# Supplementary Note: Sequential Mutation of a 74-Residue Minibinder to a Chorismate Lyase

The target was chorismate lyase from an unclassified gammaproteobacterium; the sequence used may be a single domain of it.

Target sequence: MSPSTTIDLPSLPPFQRILLMTDGTVTEMLSVYMAEPIRVQKLHQTVETAEYHIPLLDLQVGTRLMRRQIMLCGEHSGEAHLFAESLIVPDRLPKRMSDELLYSEKPIGTLIIEHRLETFREICWTEKVTAGDRGLDLGCDPNDWLISRTYLVFASGSPIMQITEQFPETSFS

Starting binder sequence, the first incumbent: MSEEIMERLNRLLEKYKNGELTEEEAEELREIVRYLKERGDKSQLYRVVIILSYYGYNPELAEEVFEVIKELRR

Predicted complex (target, then binder):
């Protein structure tokens, strides 16, 4: 079964269109839309040394790479709204921000704001994908569609992160 | 992009994710990359290079796709 198809952006509910195209923080948008604070649930996080060049991050062999998977959940409701997977170059972040990313439950967007990091975001692609194993985490069936976007984050002209965000197509209708 | 080409691309990328892409299938992927380049489909080219880089089985192929993306950015 093919796990992916293209998105017809005009056919999506308005809030989904905003989430896919925003240059702002998804966490704050979710908090406003859902009318509750959003918290991070860490699913997996590792720091490793790059074994090969990663072109879009301009990441050389031997440089530290953080891999992070999280859920954005309603703080009071406990509902999982969005899955995010990130590749992060911690050596390109302010030292205190990099340390806080390792040890806090704060969303990346929140840390960017708190540390006043000036960023530019480049959307690479959007797609619908079947949920697969992710369905359990997001409360949907493996065959249900997720809306997915992947983008790069730049600071001072250098790529610092690659982020994929996914949510069920039935969300935020 | 035609549904046939998208289905081929998806199958090749799934095999790559599993570490099962053969040399012949890598060549098929290169043909699809050329097709995407001719149509200026930056979105799908980004998808390809990101998947190739994420799983890392063939970094050289990822570099090839990245070079195509740089040519379109000019």
């Amino acid at each position: 079964m093919s796990p992916s198809t293209t998105i017809d952006l005009p056919s999506l509910p308005p809030f989904q269109r905003i989430l896919l195209m925003t240059d702002g923080t998804v966490t704050e948008m979710l908090s406003v839309y859902m009318a509750e604070p959003i918290r991070v649930q860490k699913l997996h996080q590792t720091v490793e040394t790059a074994e090969y060049h990663i072109p879009l991050l301009d990441l050389q062999v031997g440089t530290r790479l953080m891999r992070r998977q999280i859920m954005l959940c309603g703080e009071h409701s406990g509902e999982a709204h969005l899955f995010a997977e990130s590749l992060i170059v911690p050596d390109r972040l302010p030292k205190r921000m990099s340390d806080e990313l390792l040890y806090s439950e704060k969303p990346i967007g929140t840390l960017i704001i708190e540390h006043r990091l000036e960023t530019f975001r480049e959307i690479c692609w959007t797609e619908k994908v079947t949920a697969g194993d992710r369905g359990l985490d997001l409360g949907c069936d493996p065959n249900d569609w997720l809306i997915s976007r992947t983008y790069l984050v730049f600071a001072s002209g250098s790529p610092i992160m690659q982020i994929t965000e996914q949510f069920p197509e039935t969300s935020f209708s | 992009m035609s549904e046939e080409i998208m289905e081929r691309l998806n199958r090749l990328l799934e095999k790559y994710k599993n570490g099962e892409l053969t040399e012949e299938e890598a060549e098929e992927l290169r043909e699809i990359v050329r097709y995407l380049k001719e149509r200026g489909d930056k979105s799908q080219l980004y998808r390809v290079v990101i998947i190739l880089s994420y799983y890392g089985y063939n970094p050289e192929l990822a570099e090839e796709v990245f070079e195509v993306i740089k040519e379109l950015r000019r």

All structures described here, and every increase, decrease or neutral effect, are computational estimates, not measurements.

## 1. Tyr46 to His and Val49 to Ser

The first round combined two mutations on binder helix 3, Tyr46 to His and Val49 to Ser. The double mutant scored far below the incumbent, which was retained. In the incumbent, Tyr46 packed on the target's Leu56 and Cys124 and hydrogen-bonded to its Glu122, while Val49 also lay against Leu56. The variant could not be placed on the target with confidence, so its new contacts could not be read. Serine is smaller and more polar than valine, which may have suited the greasy Leu56 poorly, but the two mutations were not separated.

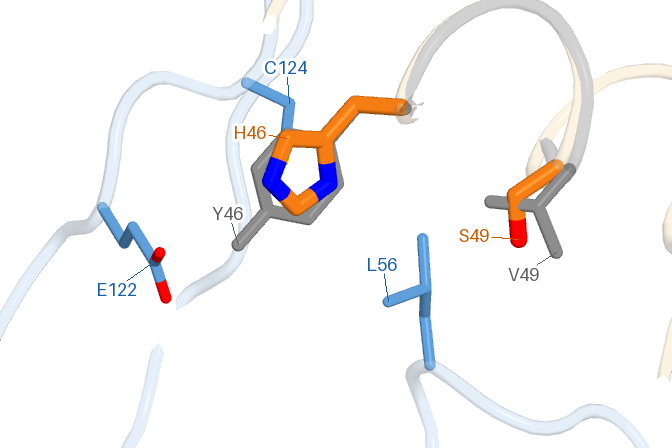
Close-up of Tyr46 to His and Val49 to Ser, with the old side chains in gray, the new ones in orange and target residues Leu56, Glu122 and Cys124 in blue; the variant is laid onto the earlier design's pose. Each close-up shows one of several predicted models, with close polar atoms joined by dashes; the text counts only contacts that most of the models share.

## 2. Tyr46 to Phe and Phe66 to Thr

Tyr46 to Phe, on helix 3, was paired with Phe66 to Thr, on helix 4. The pair scored far below the incumbent and was not carried forward. Phenylalanine keeps the aromatic ring of Tyr46 but lacks the hydroxyl, and so cannot make a side-chain hydrogen bond to the target's Glu122. Phe66 had packed on the target's Pro55 and Leu56, a nonpolar patch for which the smaller, more polar threonine was probably a weaker partner. The model gave no trustworthy placement for the variant, and either mutation could have been responsible.

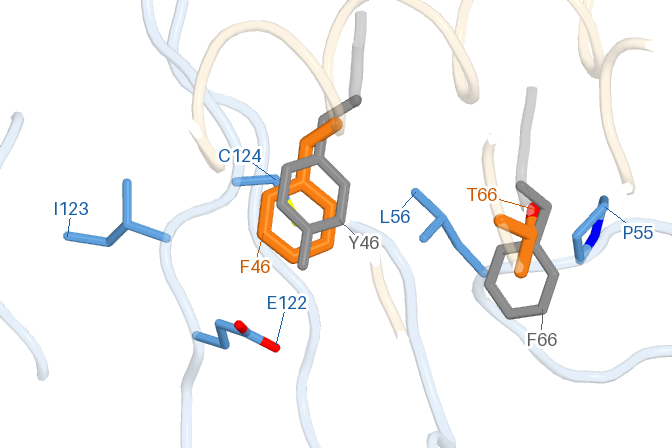
Close-up of Tyr46 to Phe and Phe66 to Thr, with target residues Pro55, Leu56, Glu122, Ile123 and Cys124.

## 3. Glu14 to Leu and Arg47 to Ala

This round joined Glu14 to Leu on helix 1 with Arg47 to Ala on helix 3. Again the variant scored far below the incumbent, which stayed in place. Glu14 had packed on the target's Pro3. Arg47 had done more, packing on the target's Trp125 and forming a salt bridge with its Glu127. Alanine carries no charge and cannot form that salt bridge, a likely contributor to the predicted loss. The binding pose became uncertain, however, and the share due to Glu14 to Leu remained unknown.

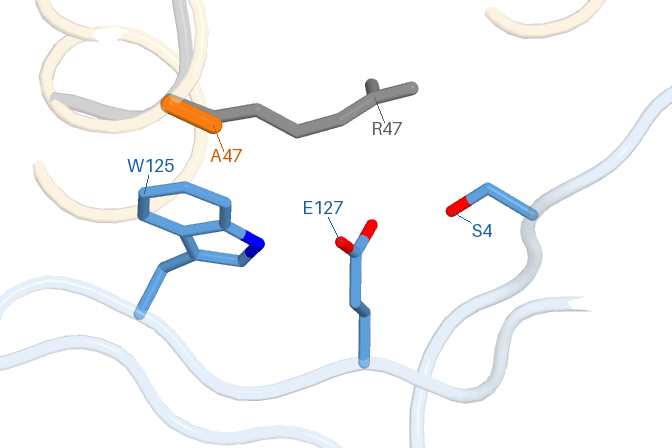
Close-up of Arg47 to Ala, with target residues Ser4, Trp125 and Glu127; the variant is laid onto the earlier design's pose.

## 4. Tyr46 to Val and Glu63 to Met

Tyr46 to Val on helix 3 and Glu63 to Met on helix 4 were introduced together. The result scored far below the incumbent, and neither mutation was kept. Valine has neither the ring nor the hydroxyl with which Tyr46 had met the target's Leu56, Cys124 and Glu122. Glu63 had packed on and hydrogen-bonded to the target's His53; methionine lacks the carboxylate. Losing polar groups at both sites may have hurt, but with no reliable pose for the variant, the damage could not be assigned to one site.

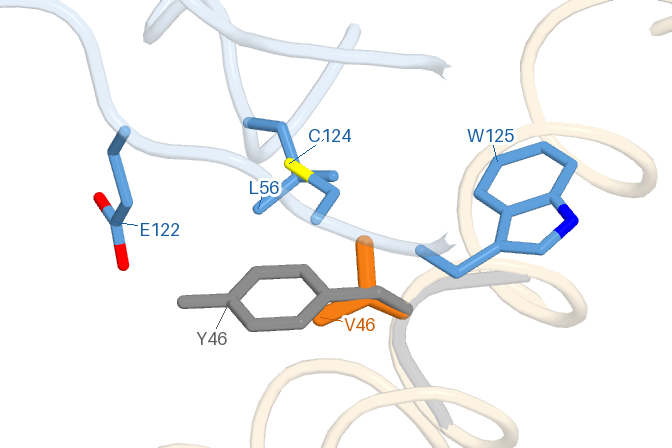
Close-up of Tyr46 to Val, with target residues Leu56, Glu122, Cys124 and Trp125; the variant is laid onto the earlier design's pose.

## 5. Ala26 to Val and Glu63 to Tyr

Here Ala26 to Val, on helix 2, accompanied Glu63 to Tyr, on helix 4. The variant scored far below the incumbent, so the starting design remained the reference. Ala26 had no steady contact with the target, whereas Glu63 both packed on and hydrogen-bonded to the target's His53. Tyrosine is bulkier than glutamate and uncharged. The prediction did not settle on a dependable pose, and the contacts cannot show whether the change at the interface or the one away from it mattered more.

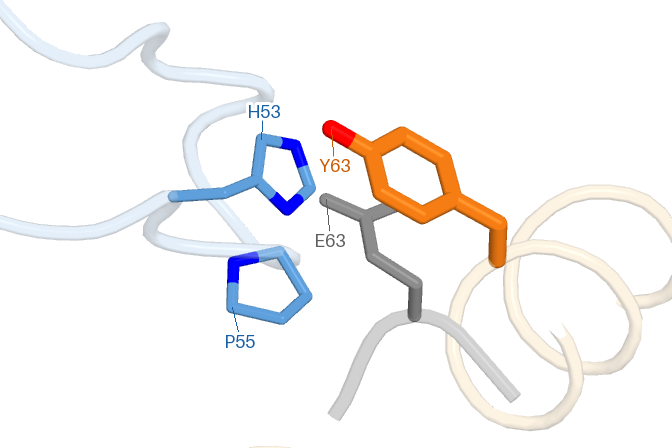
Close-up of Glu63 to Tyr, with target residues His53 and Pro55.

## 6. Gln44 to His and Ser53 to Gln

Both mutations in this round, Gln44 to His and Ser53 to Gln, fell on helix 3. The variant scored above the incumbent and replaced it. Gln44 had made no steady target contact; His44 packed on the target's Trp125. Ser53 had offered only a hydrogen bond from its backbone to the target's Tyr52. Gln53 kept that bond, packed on the target's Ile54, Pro55 and Leu56, and used its side chain to hydrogen-bond to the backbone of Leu56 and to Gln162. Ile50 shifted its packing from Leu56, Cys124 and Trp125 to Thr150. The longer, polar glutamine side chain plausibly helped, although His44 may share the credit.

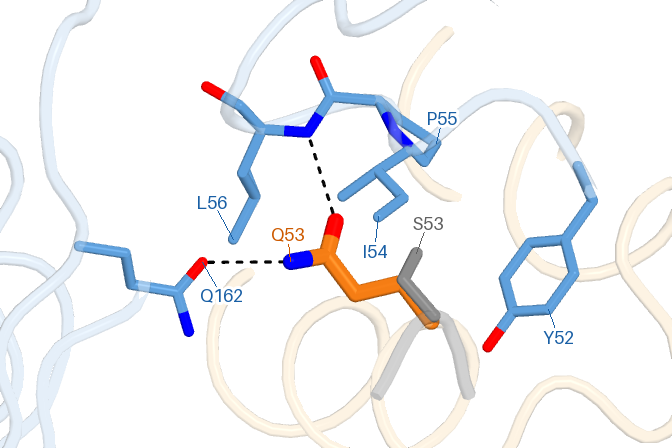
Close-up of Ser53 to Gln, with target residues Tyr52, Ile54, Pro55, Leu56 and Gln162.

## 7. Ser43 to Pro and Gly56 to Ala

Starting from the new incumbent, the next round tested Ser43 to Pro on helix 3 and Gly56 to Ala in the loop that follows. The pair scored below the incumbent and was dropped. Pro43 still packed on the target's Trp125, as Ser43 had. Ala56 packed on the target's Tyr52, which Gly56 had only grazed. Meanwhile, the backbone hydrogen bond from Gln53 to Tyr52 disappeared. With one contact gained and another lost, the interface offered no clear reason for the decrease.

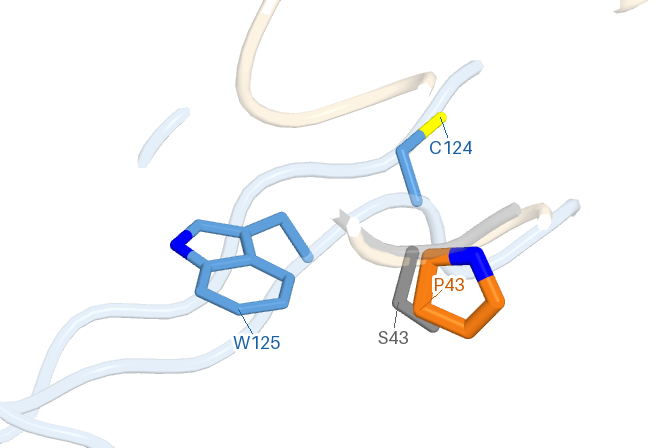
Close-up of Ser43 to Pro, with target residues Cys124 and Trp125.

## 8. Val49 to Phe and Ile50 to His

Two neighbors on helix 3 were changed, Val49 to Phe and Ile50 to His. This combination scored far below the incumbent, which was kept. The binder moved to a different pose. Phe49 packed on the target's Pro55 where Val49 had packed on Leu56, and His50 exchanged packing on Thr150 for packing and hydrogen bonds with Trp125 and Glu127. Lys42 gained a salt bridge with Glu122, and Tyr46 now touched Trp125, but Ser43, His44 and Arg47 all lost their packing on Trp125. Phenylalanine's greater bulk may have helped to displace the helix; the new polar contacts did not make up for the change.

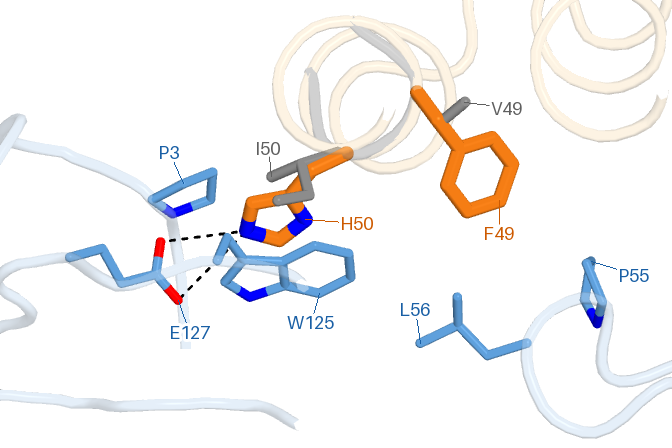
Close-up of Val49 to Phe and Ile50 to His, with target residues Pro3, Pro55, Leu56, Trp125 and Glu127; the old binder is laid onto the new pose.

## 9. Asn10 to Thr and Arg73 to Ala

Asn10 to Thr on helix 1 was combined with Arg73 to Ala near the end of helix 4. The double mutant scored far below the incumbent and was set aside. Asn10 had used its side chain to hydrogen-bond to the backbone of the target's Ser4, and Arg73 had formed a salt bridge with the target's Glu122. Alanine, being uncharged, cannot replace that salt bridge, which may account for part of the loss. The variant's pose was not reliable, and the effect of Asn10 to Thr was not isolated.

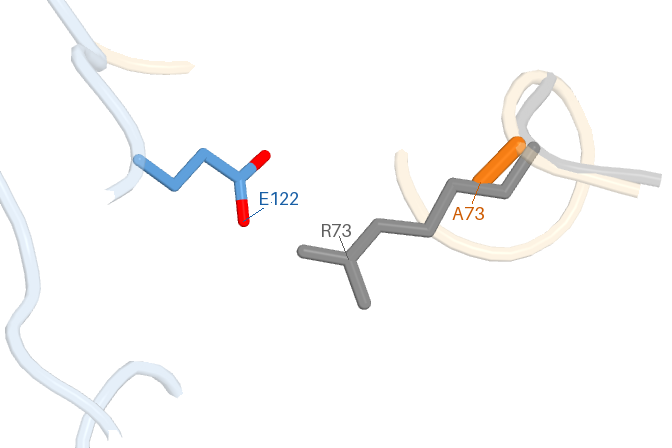
Close-up of Arg73 to Ala, with target residue Glu122; the variant is laid onto the earlier design's pose.

## 10. His44 to Phe and Gly56 to Asp

This round tested His44 to Phe on helix 3 with Gly56 to Asp in the loop. It scored far below the incumbent, and both mutations were discarded. Phe44 still packed on the target's Trp125, and Asp56 packed on the target's Tyr52. Lys42 also gained a salt bridge with Glu122. On the other side of the ledger, Gln53 lost its backbone hydrogen bond to Tyr52 and Pro59 no longer packed on that residue. These modest exchanges do not obviously explain so large a drop.

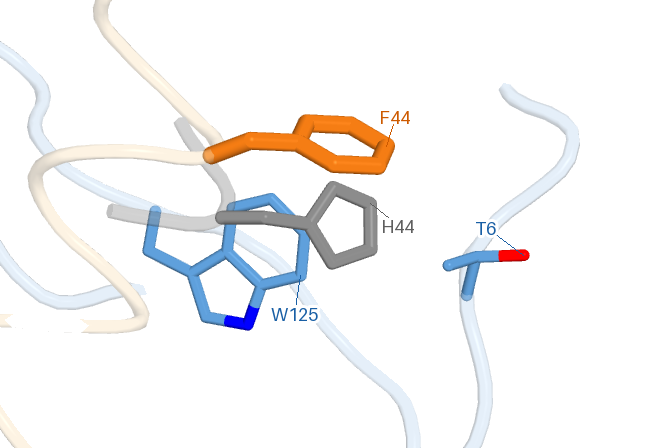
Close-up of His44 to Phe, with target residues Thr6 and Trp125.

## 11. Glu63 to Arg and Phe66 to Leu

Glu63 to Arg and Phe66 to Leu, both on helix 4, were tested together. They scored below the incumbent, which was therefore retained. Arg63 kept both the packing and the hydrogen bond to the target's His53, and Leu66 still packed on Pro55 and Leu56. Tyr46 gained packing on the target's Leu152, and Ala62 on Pro55, while the contacts of Gln53's backbone and Pro59 with Tyr52 were lost. Leucine is smaller than phenylalanine and not aromatic, so it may have covered the nonpolar patch less well, but the pairing leaves this open.

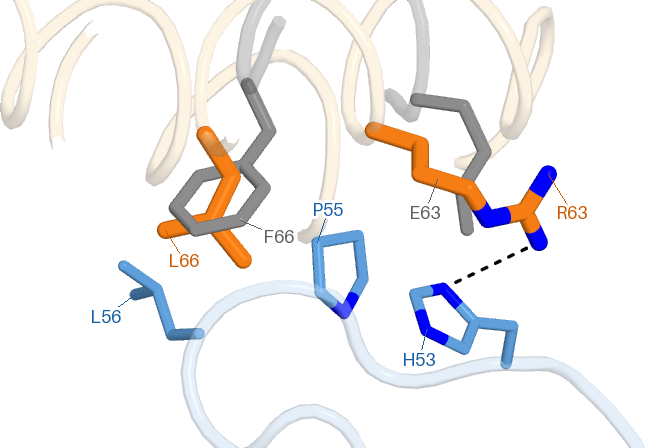
Close-up of Glu63 to Arg and Phe66 to Leu, with target residues His53, Pro55 and Leu56.

## 12. Lys42 to Ile and Tyr54 to Arg

Lys42 to Ile and Tyr54 to Arg changed two positions on helix 3. The variant scored above the incumbent and took its place. Residue 42 had no steady target contact before or after the mutation. Tyr54 had packed on and hydrogen-bonded to the target's Glu85; Arg54 instead formed a salt bridge with it, though it also sat close to the like-charged Arg67. The attraction between opposite charges at Glu85 is a plausible source of the improvement, but a contribution from Ile42 cannot be excluded.

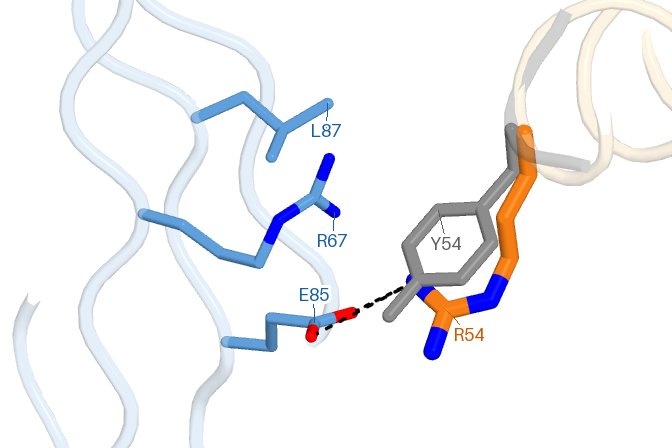
Close-up of Tyr54 to Arg, with target residues Arg67, Glu85 and Leu87.

## 13. Glu63 to Val and Arg74 to Gln

With the updated incumbent, Glu63 to Val on helix 4 was joined by Arg74 to Gln at the chain's end. The score was essentially unchanged, and the incumbent stayed. Val63 gave up the hydrogen bond to the target's His53 but kept packing there and added packing on Pro55. Residue 74 made no steady target contact in either form. Tyr46 gained packing on Glu122, while Gln53 lost its backbone hydrogen bond to Tyr52. Valine's nonpolar contact with Pro55 may have offset the lost polar one.

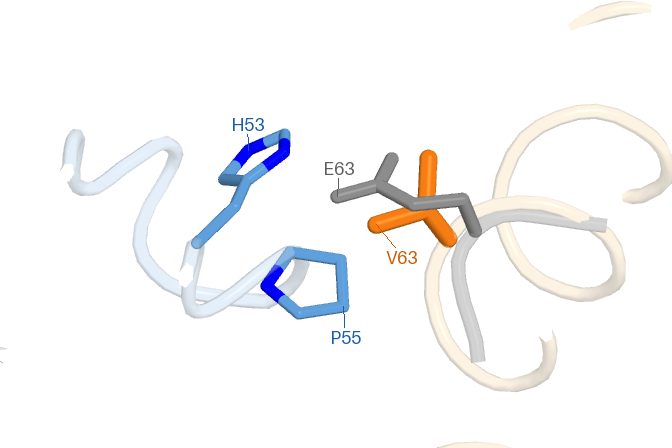
Close-up of Glu63 to Val in the variant that also carries Arg74 to Gln, with target residues His53 and Pro55.

## 14. Tyr55 to Trp and Glu63 to Val

Glu63 to Val returned, this time with Tyr55 to Trp at the end of helix 3. Once more the variant was level with the incumbent, which was not replaced. Both Tyr55 and Trp55 made only marginal contact with the target's Tyr52. Val63 again traded the hydrogen bond to His53 for packing on His53 and Pro55, and Ala62 also came to pack on Pro55. The same exchange of polar for nonpolar contact may explain the balance.

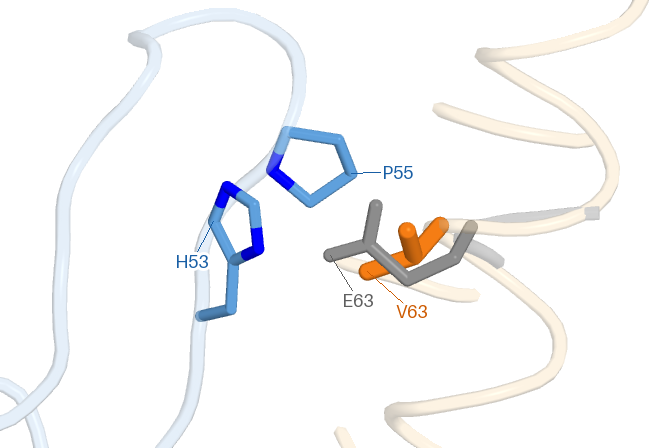
Close-up of Glu63 to Val in the variant that also carries Tyr55 to Trp, with target residues His53 and Pro55.

## 15. Ser43 to Ala and Gln53 to Ser

Ser43 to Ala and Gln53 to Ser were both made on helix 3, the latter restoring the starting residue at position 53. The variant scored far below the incumbent and was rejected. Ala43 still packed on the target's Trp125. Ser53 retained only the backbone hydrogen bond to Tyr52, losing the packing on Ile54, Pro55 and Leu56 and the side-chain hydrogen bonds to Leu56's backbone and to Gln162. Ile50 regained packing on Leu56. Serine's shorter side chain probably accounts for much of the lost contact, though Ser43 to Ala was not tested alone.

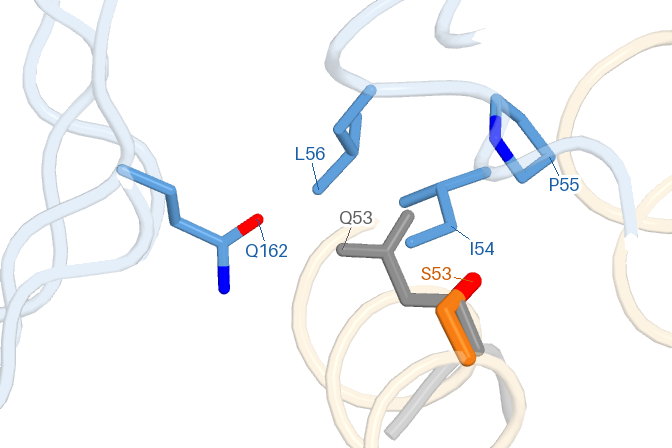
Close-up of Gln53 to Ser, with target residues Ile54, Pro55, Leu56 and Gln162.

## 16. Gln53 to Ser and Glu63 to Gln

The last round paired Gln53 to Ser on helix 3 with Glu63 to Gln on helix 4. It scored far below the incumbent, which remained unchanged. Gln53 had held the target's Ile54–Leu56 stretch and Gln162, and Glu63 had engaged His53. No confident arrangement emerged for the variant, so the fate of these contacts is unknown. Loss of the longer side chain at position 53 is again a reasonable suspect, but the accompanying mutation prevents a firm assignment.

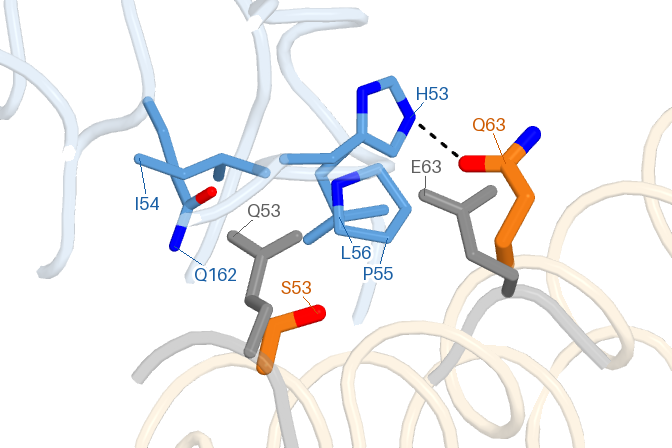
Close-up of Gln53 to Ser and Glu63 to Gln, with target residues His53, Ile54, Pro55, Leu56 and Gln162.

## Final design

The best design was the incumbent from round 12, carrying Lys42 to Ile, Gln44 to His, Ser53 to Gln and Tyr54 to Arg. It scored above the starting design, and its interface was predicted with confidence.

Final binder sequence: MSEEIMERLNRLLEKYKNGELTEEEAEELREIVRYLKERGDISHLYRVVIILQRYGYNPELAEEVFEVIKELRR

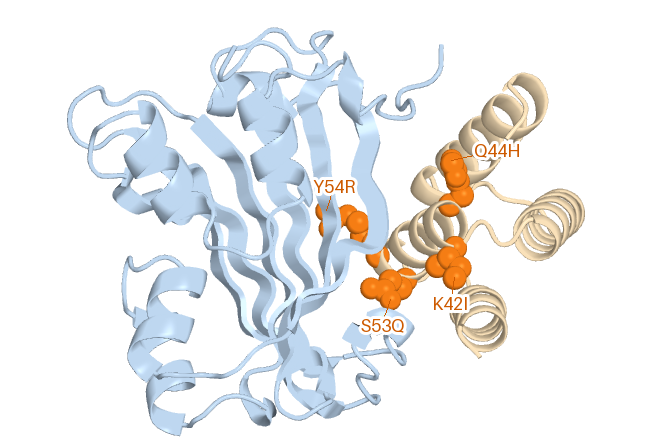
The whole final complex, with the target in pale blue, the binder in pale orange and the side chains that differ from the start shown as orange spheres.

## What this target wants from a binder

Helix 3 carried most of the predicted interface, supported by helix 4. At position 53, the predictions favor a long, polar glutamine that reaches the target's Ile54–Leu56 stretch and Gln162; both returns to serine coincided with large losses, though each had a partner mutation. At position 54, they favor a positive charge facing Glu85, with the nearness of Arg67 as a caution and Ile42 as a possible contributor.

Tyrosine is the favored choice at position 46, where it combines nonpolar packing with a hydrogen bond to Glu122. Histidine, phenylalanine and valine all appeared in variants that fared much worse, always with a second mutation. Valine at 49 and phenylalanine at 66 suit the nonpolar surface around Leu56 and Pro55, and no replacement tried at either site accompanied an improvement. Arginines at 47 and 73 are best kept for their salt bridges with Glu127 and Glu122, although their removal was never tested alone.

Near Trp125, histidine at 44 belonged to an improved design, while phenylalanine there packed on the same residue in a much poorer one. Contact alone is therefore not a sufficient guide. Position 63 is more permissive: valine matched glutamate twice, so the hydrogen bond to His53 seems dispensable, but this tolerance did not clearly extend to the other residues tried. Finally, the predictions advise against disturbing Gly56 without good reason, since both replacements occurred in lower-scoring variants, and against trading the packing on Trp125 for new polar contacts that shift the whole pose.